# Shaping an antibody Fv against a Campylobacter DUF4102 domain-containing protein

Target sequence: MLTQKDIVNISPKDKKFLISDSDNLFVLVYPSGKKSFVFDCKDPKTRKLKRITLGQFPQISIKEARDKKMR

Starting Fv, with heavy (HC) and light (LC) chains each numbered sequentially: VH: EVKLEESGGGLVQPGGSMKLSCAASGFTFSDYAMNWVRQSPEKGLEWVAEIDYEDGKIAIYYAESVKERFTILRDDSKSSVYLQMNSLRAEDTGIYYCSRIQDGDEPGKIEILLVWGAGTTVTVSS VL: DIQMTQSPTSLSASVGETVTITCRTSENVNNVLTWYQQKQGKSPQVLVYNAKNLMDGVPSRFSGSGSGTQYSLKINSLQPEDFGTYYCQHSVVYPFTFGGGTKLEIK

Structure prediction before any mutation:
Amino acid sequence: MLTQKDIVNISPKDKKFLISDSDNLFVLVYPSGKKSFVFDCKDPKTRKLKRITLGQFPQISIKEARDKKMR
Amino acid sequence: EVKLEESGGGLVQPGGSMKLSCAASGFTFSDYAMNWVRQSPEKGLEWVAEIDYEDGKIAIYYAESVKERFTILRDDSKSSVYLQMNSLRAEDTGIYYCSRIQDGDEPGKIEILLVWGAGTTVTVSS
Amino acid sequence: DIQMTQSPTSLSASVGETVTITCRTSENVNNVLTWYQQKQGKSPQVLVYNAKNLMDGVPSRFSGSGSGTQYSLKINSLQPEDFGTYYCQHSVVYPFTFGGGTKLEIK
Repeated sequence: MLTQKDIVNISPKDKKFLISDSDNLFVLVYPSGKKSFVFDCKDPKTRKLKRITLGQFPQISIKEARDKKMR
Repeated sequence: EVKLEESGGGLVQPGGSMKLSCAASGFTFSDYAMNWVRQSPEKGLEWVAEIDYEDGKIAIYYAESVKERFTILRDDSKSSVYLQMNSLRAEDTGIYYCSRIQDGDEPGKIEILLVWGAGTTVTVSS
Repeated sequence: DIQMTQSPTSLSASVGETVTITCRTSENVNNVLTWYQQKQGKSPQVLVYNAKNLMDGVPSRFSGSGSGTQYSLKINSLQPEDFGTYYCQHSVVYPFTFGGGTKLEIK
């Protein structure tokens, strides 16, 4: 599981990439250095697999992202 | 019914050119990244290229082995994706599939190849 | 590019056996790993996404596991319809490379 310090220390690459925190929760890192928390889930009615954005680091913390994932 | 149909394959000499087409139906085409994947006995499945929208702008990615020789294009008005292949080599021989990723309206779409066509065969031989 | 090494390249097994296919990666792929099944003459189909999650309709005898640079697909109680070729693919960063495949033959 990631810490706030781990996320601060992630360096961007030429192409966007993912870093895993926990099951289906990731940090998406853009070439610009932007870092977003994303979560892969299924809509219980449609069964459609979706990736939703929970928020941006540092505006929300990894703890807040985990809390949103649980909702 | 979601369907993808590739066409344009055939026999071509080394150094030649060929354009593949993929016609899509049954979904809102502009919402999805589209991909080309090829398959050969020697290498199995090999991801070739993706075309998507990022922040409302076209975003294109290539495998290093085809970069600068292949061009992926999309025409949303025709619900079609294309692969222009130039400077073809024997190692480009294979079955070429177009594929649609899983739906993701958010940045960082889920990059699983959920829907596949039946493929079109490209043979690069003297 | 992240290299994906599948083992074994091929195997033969009897109906009812349990088999495990592995995928080693040259770099951490952060569980962003998909397993595909390809039956003879058909296009690949997704079995498992994000290393461990079964797609709807995939029998529970399939299971995915692993983390970091080592991942596995396990098939319990092998059935005749399970023969074909299995591929792993990562999608953590472009390019999204595939493993070389594992051909599963049923005795």

All structures and effects here come from a prediction model rather than experiment, so real binding may differ.

## CDR-L3, CDR-H3 and CDR-L1

Design 1. What does changing LC valine 92 to arginine do?

Prediction: The effect is strongly positive, and this design becomes the current lead. Like valine, arginine rests against target Leu18 and hydrogen-bonds with it backbone to backbone, but it also brings a like charge near target Lys13. These contacts do not explain the gain. It may come from a shift in pose, which lets HC Gln102 hydrogen-bond to target Asp40 and HC Tyr61 meet target Lys16.

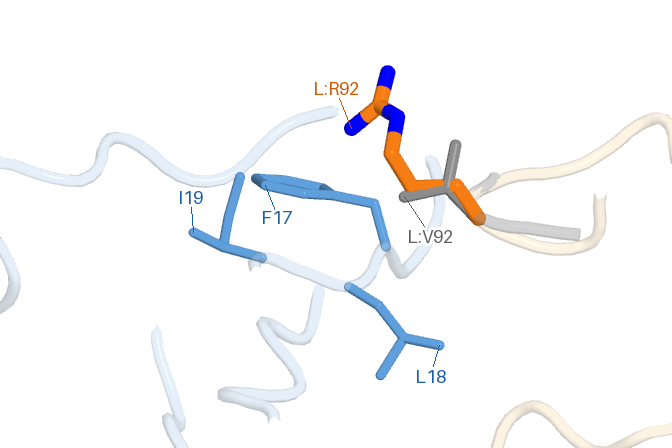
LC valine 92 (gray) to arginine (orange), with target Phe17, Leu18 and Ile19 in blue. Only one of the repeated predictions is pictured each time, with dashes for its possible hydrogen bonds; the text goes by what most predictions agree on, which may be fewer bonds.

Design 2. What if HC aspartate 103 goes to glutamate, glycine 104 to leucine and glycine 108 to isoleucine?

Prediction: The mutations are expected to destabilize the complex greatly, and no reliable pose emerges. In the current lead, HC Asp103 pairs with the backbone of target Leu49 and Arg51, while the HC Gly108 backbone bonds to target Lys16 and Tyr30. Replacing both glycines may prevent the loop from bending into place.

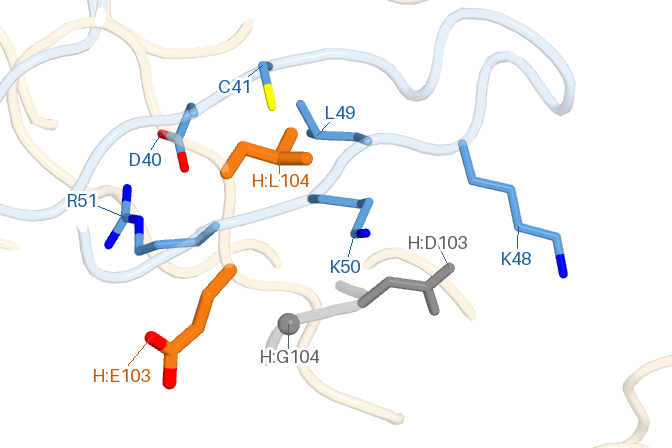
HC aspartate 103 to glutamate and glycine 104 to leucine, overlaid on the earlier pose near target Lys48 to Arg51.

Design 3. How about HC aspartate 103 to glutamate, HC isoleucine 110 to leucine and LC asparagine 30 to glutamate?

Prediction: The effect is positive, and all three join the current lead. HC Glu103 still touches target Lys48 but loses the backbone pairing. HC residue 110 moves from around target Phe17 and Leu18 toward Asp40 and Leu49, and LC Glu30 keeps the hydrogen bond to the target Ser20 backbone. The contacts offer no clear cause.

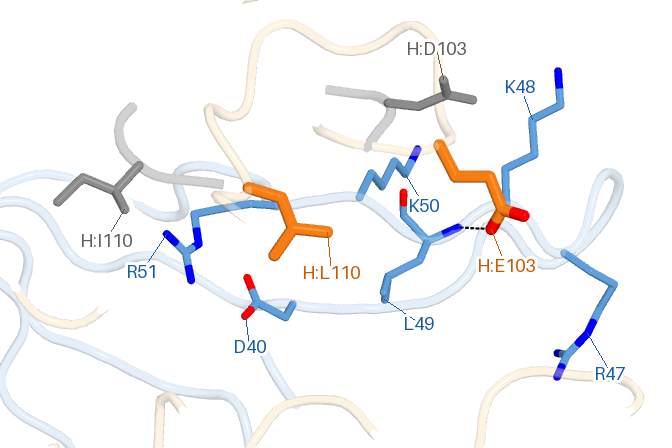
HC isoleucine 110 to leucine and aspartate 103 to glutamate near target Asp40, Lys48 and Leu49, with the old binder overlaid on the new pose.

Design 4. What follows from HC glutamate 106 to proline, HC lysine 109 to glutamine and LC valine 93 to glutamate?

Prediction: The effect is about neutral, so the current lead stays. LC Glu93 adds a salt bridge to target Lys13, though LC Arg92 stops packing against target Leu18. HC residue 109 keeps its backbone bond to target Arg51, and HC residue 106 has no lasting contact in either form.

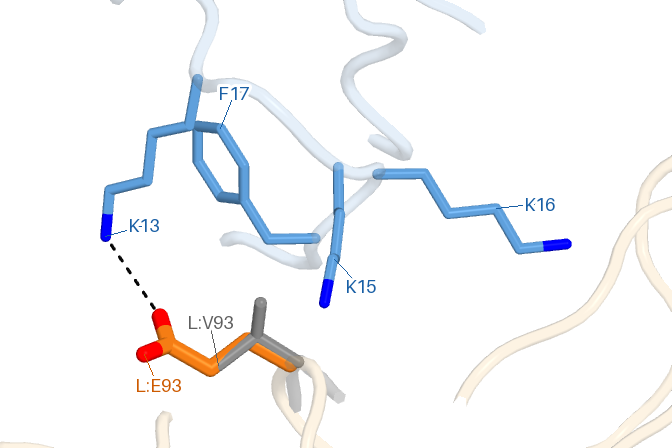
LC valine 93 to glutamate, with target Lys13 and Phe17.

Design 5. What if HC glutamate 103 returns to aspartate and leucine 110 to isoleucine, while LC glutamate 30 goes to glutamine?

Prediction: Modelled stability hardly changes, and nothing is kept. Both HC residues recover their earlier contacts, and LC Gln30 holds the target Ser20 backbone. Since the reversions are tolerated here, LC position 30 may have mattered in design 3.

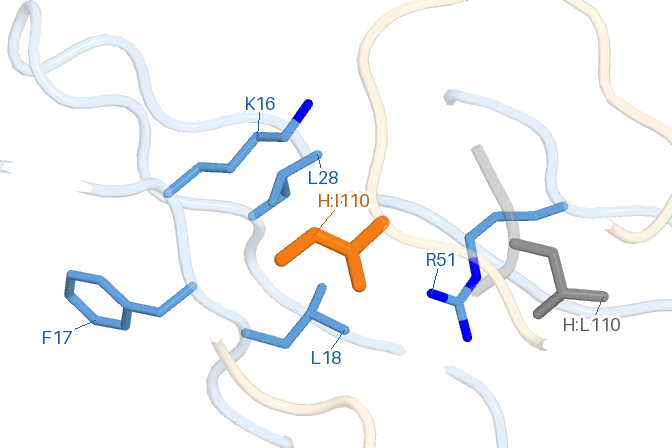
HC leucine 110 to isoleucine near target Phe17, Leu18 and Leu28, with the old binder overlaid on the new pose.

Design 6. What does LC valine 93 to glutamate do alone?

Prediction: Its effect is neutral, and it is not adopted. Contact with target Phe17 persists and the salt bridge to target Lys13 reappears. Surface charges give up water to pair, which may cancel the benefit.

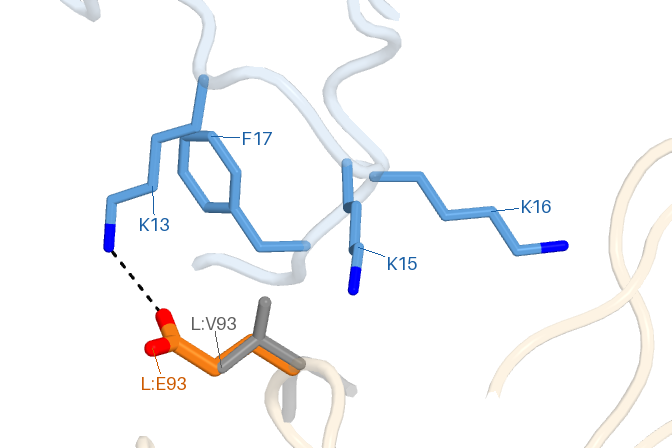
LC valine 93 to glutamate beside target Lys13, Lys15, Lys16 and Phe17.

## CDR-L2 and the heavy-chain loops

Design 7. What comes of HC glycine 108 to proline, LC tyrosine 49 to valine and LC aspartate 56 to proline?

Prediction: The effect is strongly negative. LC Pro56 cannot make aspartate's salt bridges to target Lys42 and Arg47, and the shorter LC Val49 no longer reaches that lysine. These losses may outweigh the new packing of HC Pro108 against target Leu28 and Val38.

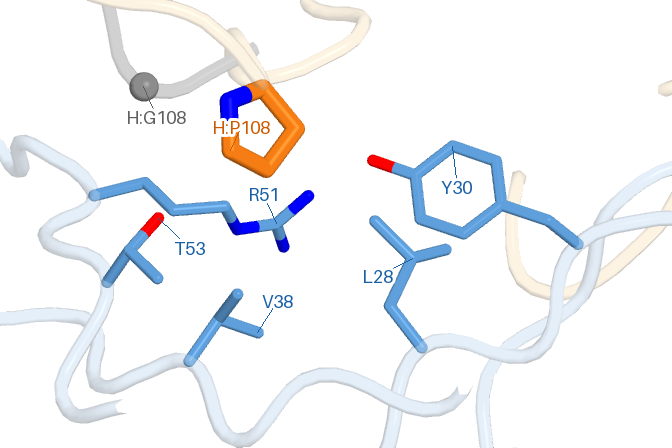
HC glycine 108 to proline, with target Leu28, Val38 and Arg51.

Design 8. How about HC glutamate 106 to methionine, lysine 109 to tryptophan and isoleucine 112 to tryptophan?

Prediction: Together they are expected to destabilize the complex severely. HC Met106 reaches target Thr53, and HC Trp109 trades its backbone bond to target Arg51 for the patch around Leu18. HC Trp112 settles on target Asp40 and Leu49, which HC Leu110 leaves. The large rings seem to rearrange the loop, drawing HC Glu111 near the like charge of target Asp40.

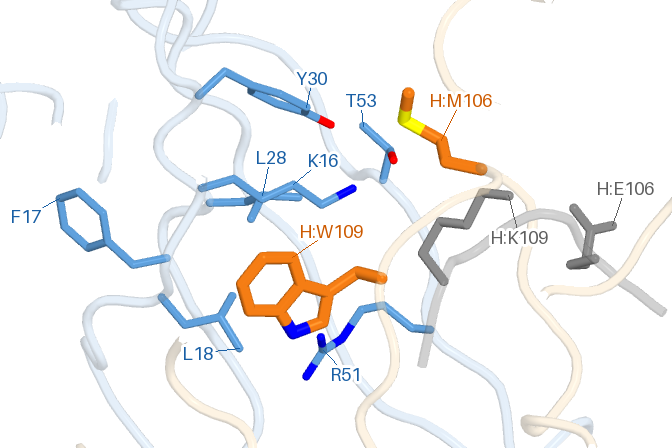
HC lysine 109 to tryptophan and glutamate 106 to methionine, with target Phe17, Leu18, Leu28 and Thr53.

Design 9. Does shortening HC glutamate 54 to aspartate matter?

Prediction: The effect is neutral, leaving the current lead in place. Either acid forms a salt bridge with target Lys16, whose flexible side chain probably absorbs the difference in reach.

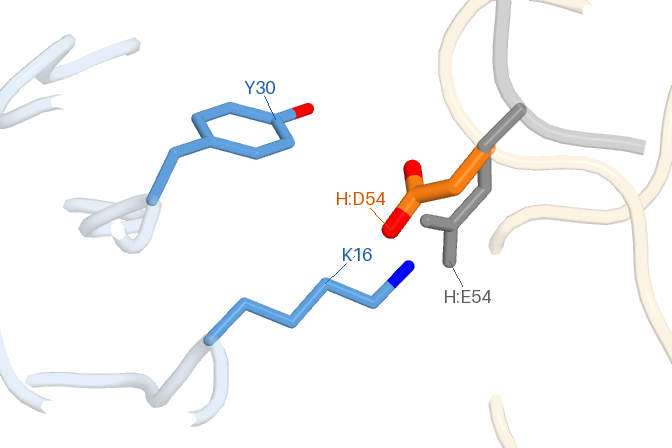
HC glutamate 54 to aspartate, with target Lys16 and Tyr30.

Design 10. What does LC asparagine 50 to lysine do?

Prediction: This single mutation has a large negative effect. Asparagine hydrogen-bonds to target Asn24 and Asp40 while lying against Phe26. Lysine keeps those partners and forms a salt bridge with target Asp40, but HC Leu110 loses its hold on target Asp40, Leu49 and Arg51. The longer side chain may crowd a site both chains share.

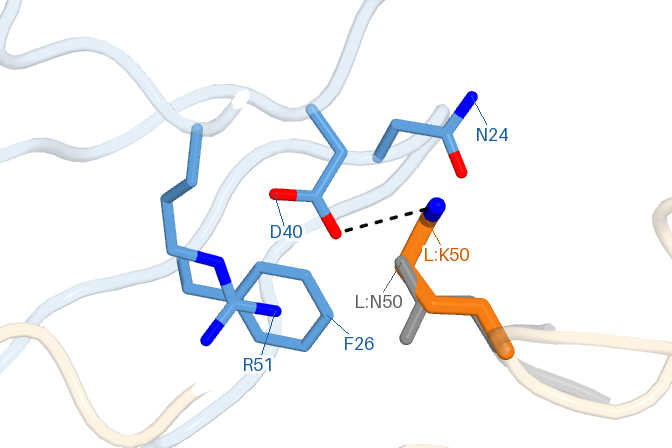
LC asparagine 50 to lysine, with target Asn24, Phe26 and Asp40.

Design 11. What about HC glutamate 103 to methionine, HC glycine 108 to glutamate and LC lysine 52 to arginine?

Prediction: Computed stability is much the same, and none is retained. HC Glu108 gains a salt bridge to target Lys16 and a hydrogen bond to Tyr30, while HC Met103 lets go of target Lys48. LC Arg52 preserves the salt bridge to target Asp23. Gains and losses may balance.

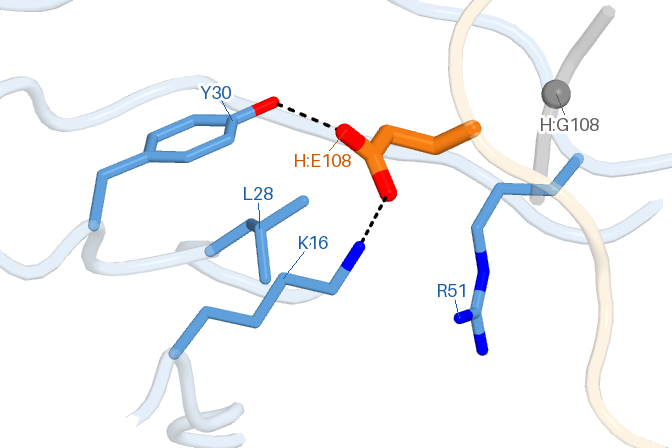
HC glycine 108 to glutamate, with target Lys16, Leu28 and Tyr30.

## Around target Phe26 and Asp40

Design 12. What happens with HC glycine 104 to alanine, HC glycine 108 to asparagine and LC valine 32 to serine?

Prediction: The effect is sharply negative, and the binder cannot be placed with confidence. LC Val32 covers target Leu18 and Phe26, a nonpolar surface that serine probably suits poorly. Design 2 also replaces HC Gly104 and lacks a dependable pose, hinting that this glycine matters, though neither design isolates it.

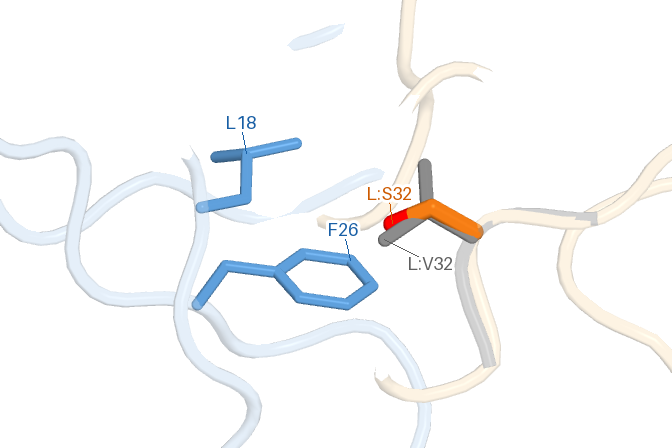
LC valine 32 to serine, overlaid on the earlier pose near target Leu18 and Phe26.

Design 13. And HC glutamine 102 to tyrosine with LC glutamate 30 to aspartate and LC asparagine 50 to glutamine?

Prediction: The set is expected to destabilize the complex greatly. HC Tyr102 spreads over target Asp40, Leu49 and Arg51, apparently displacing HC Leu110. LC Gln50 loses the hydrogen bond to target Asn24, while LC Asp30 still holds the target Ser20 backbone. Either the displacement or the lost bond could contribute.

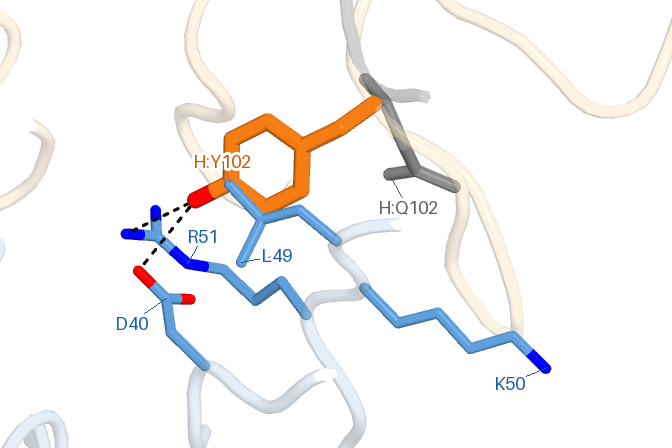
HC glutamine 102 to tyrosine, with target Asp40, Leu49 and Arg51.

Design 14. What results from HC glutamate 103 to valine, LC asparagine 50 to tryptophan and LC tyrosine 94 to glutamine?

Prediction: A large negative effect follows. LC Trp50 swaps hydrogen bonds to target Asn24 and Asp40 for packing, and LC Asn53 also releases target Asn24. HC Val103 leaves target Lys48, and LC residue 94 remains peripheral. Disruption of the polar network is a plausible cause.

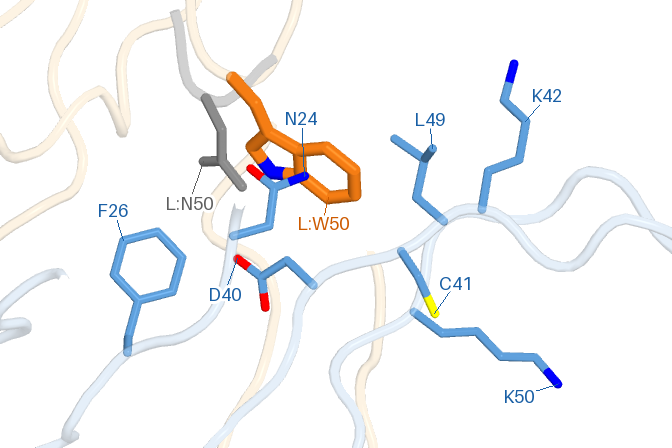
LC asparagine 50 to tryptophan, with target Asn24, Asp40, Cys41 and Leu49.

## Along the target strands at Thr53 and Ser20

Design 15. What if HC lysine 109 goes to glutamine, HC glutamate 111 to serine and LC valine 93 to glutamate?

Prediction: The combination is expected to stabilize the complex and becomes the current lead. HC Gln109 keeps the backbone bond to target Arg51, adding a hydrogen bond to Thr53 and packing against Leu28. LC Glu93 pairs with target Lys13. HC Leu110 moves to the patch around target Leu18, so leaving Asp40 is not always costly. HC Ser111, like glutamate, only grazes target Arg51. Because the other two mutations appear in the neutral design 4, serine may help the loop settle, but it is never tested alone.

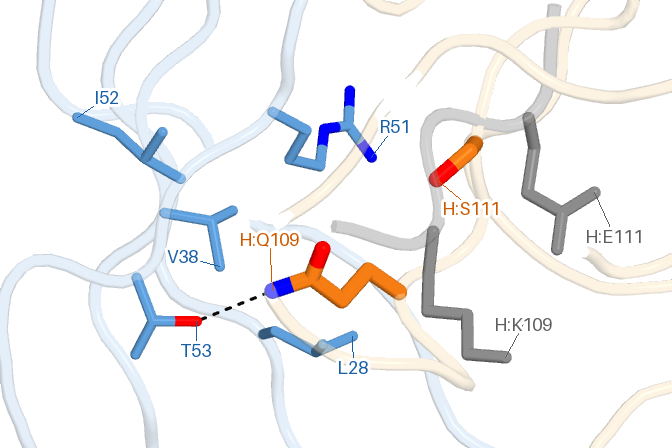
HC lysine 109 to glutamine and glutamate 111 to serine, with target Leu28, Arg51 and Thr53.

Design 16. What does LC glutamate 30 to valine do?

Prediction: The effect is negative, so glutamate stays. Valine lies against target Ile19 and Ser20, but its side chain cannot hydrogen-bond to the Ser20 backbone, which likely explains the decline.

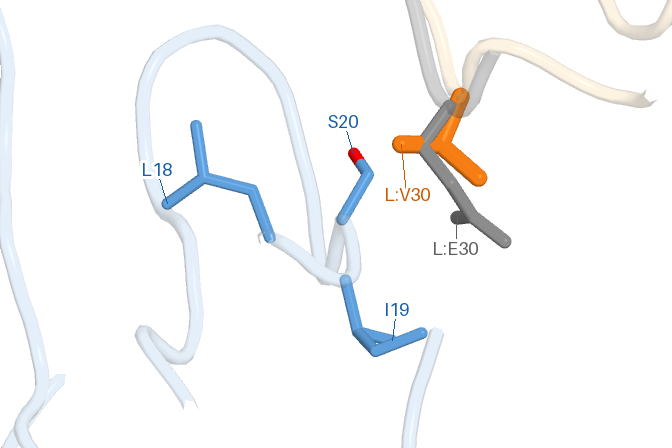
LC glutamate 30 to valine, with target Leu18, Ile19 and Ser20.

Design 17. How about HC tyrosine 32 to phenylalanine, HC glutamate 103 to aspartate and LC glutamate 30 to glutamine?

Prediction: The effect is roughly neutral, and the current lead stands. HC Asp103 retains backbone pairing with target Leu49 and Arg51, LC Gln30 retains the bond to target Ser20, and HC residue 32 has no consistent contact either way.

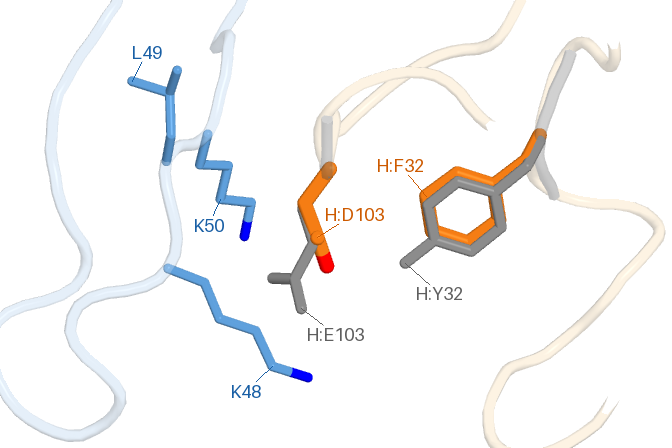
HC glutamate 103 to aspartate and tyrosine 32 to phenylalanine, with target Lys48, Leu49 and Lys50.

## The whole interface

Design 15 is the best overall, with a confidently modelled interface and a large predicted gain over the start. It carries HC Glu103, Gln109, Leu110 and Ser111 with LC Glu30, Arg92 and Glu93.

Its sequence: VH: EVKLEESGGGLVQPGGSMKLSCAASGFTFSDYAMNWVRQSPEKGLEWVAEIDYEDGKIAIYYAESVKERFTILRDDSKSSVYLQMNSLRAEDTGIYYCSRIQEGDEPGQLSILLVWGAGTTVTVSS VL: DIQMTQSPTSLSASVGETVTITCRTSENVENVLTWYQQKQGKSPQVLVYNAKNLMDGVPSRFSGSGSGTQYSLKINSLQPEDFGTYYCQHSREYPFTFGGGTKLEIK

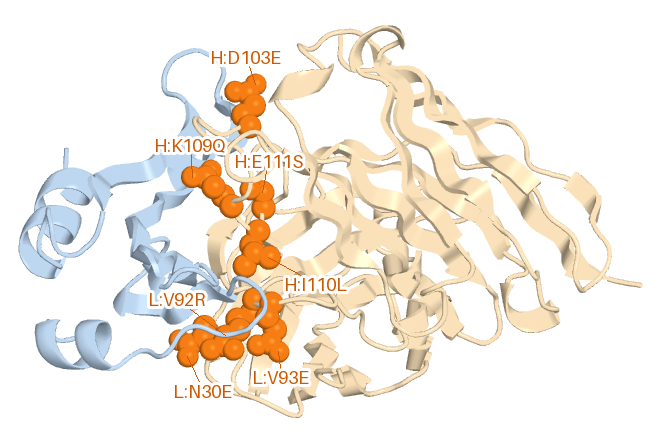
The whole complex, with the target pale blue, the binder pale orange and side chains that differ from the start as orange spheres.

In the heavy chain, the predictions favor a CDR-H3 that pairs its backbone with the target strand at Leu49 and Arg51. That loop has an acid at HC 103, glycine at 104, glutamine at 109 together with serine at 111, and leucine or isoleucine at 110. Either acid at HC 54 suits target Lys16.

In the light chain, they favor arginine at LC 92, a hydrogen-bonding side chain at LC 30 and compact asparagine at LC 50, between target Asn24 and Asp40. Less directly, they support LC Val32 on target Leu18 and Phe26, and LC Tyr49 and Asp56 at target Lys42. They disfavor larger residues at LC 50 and combinations that load CDR-H3 with aromatic bulk or replace both HC Gly104 and Gly108. An added salt bridge is not enough by itself to improve predicted binding.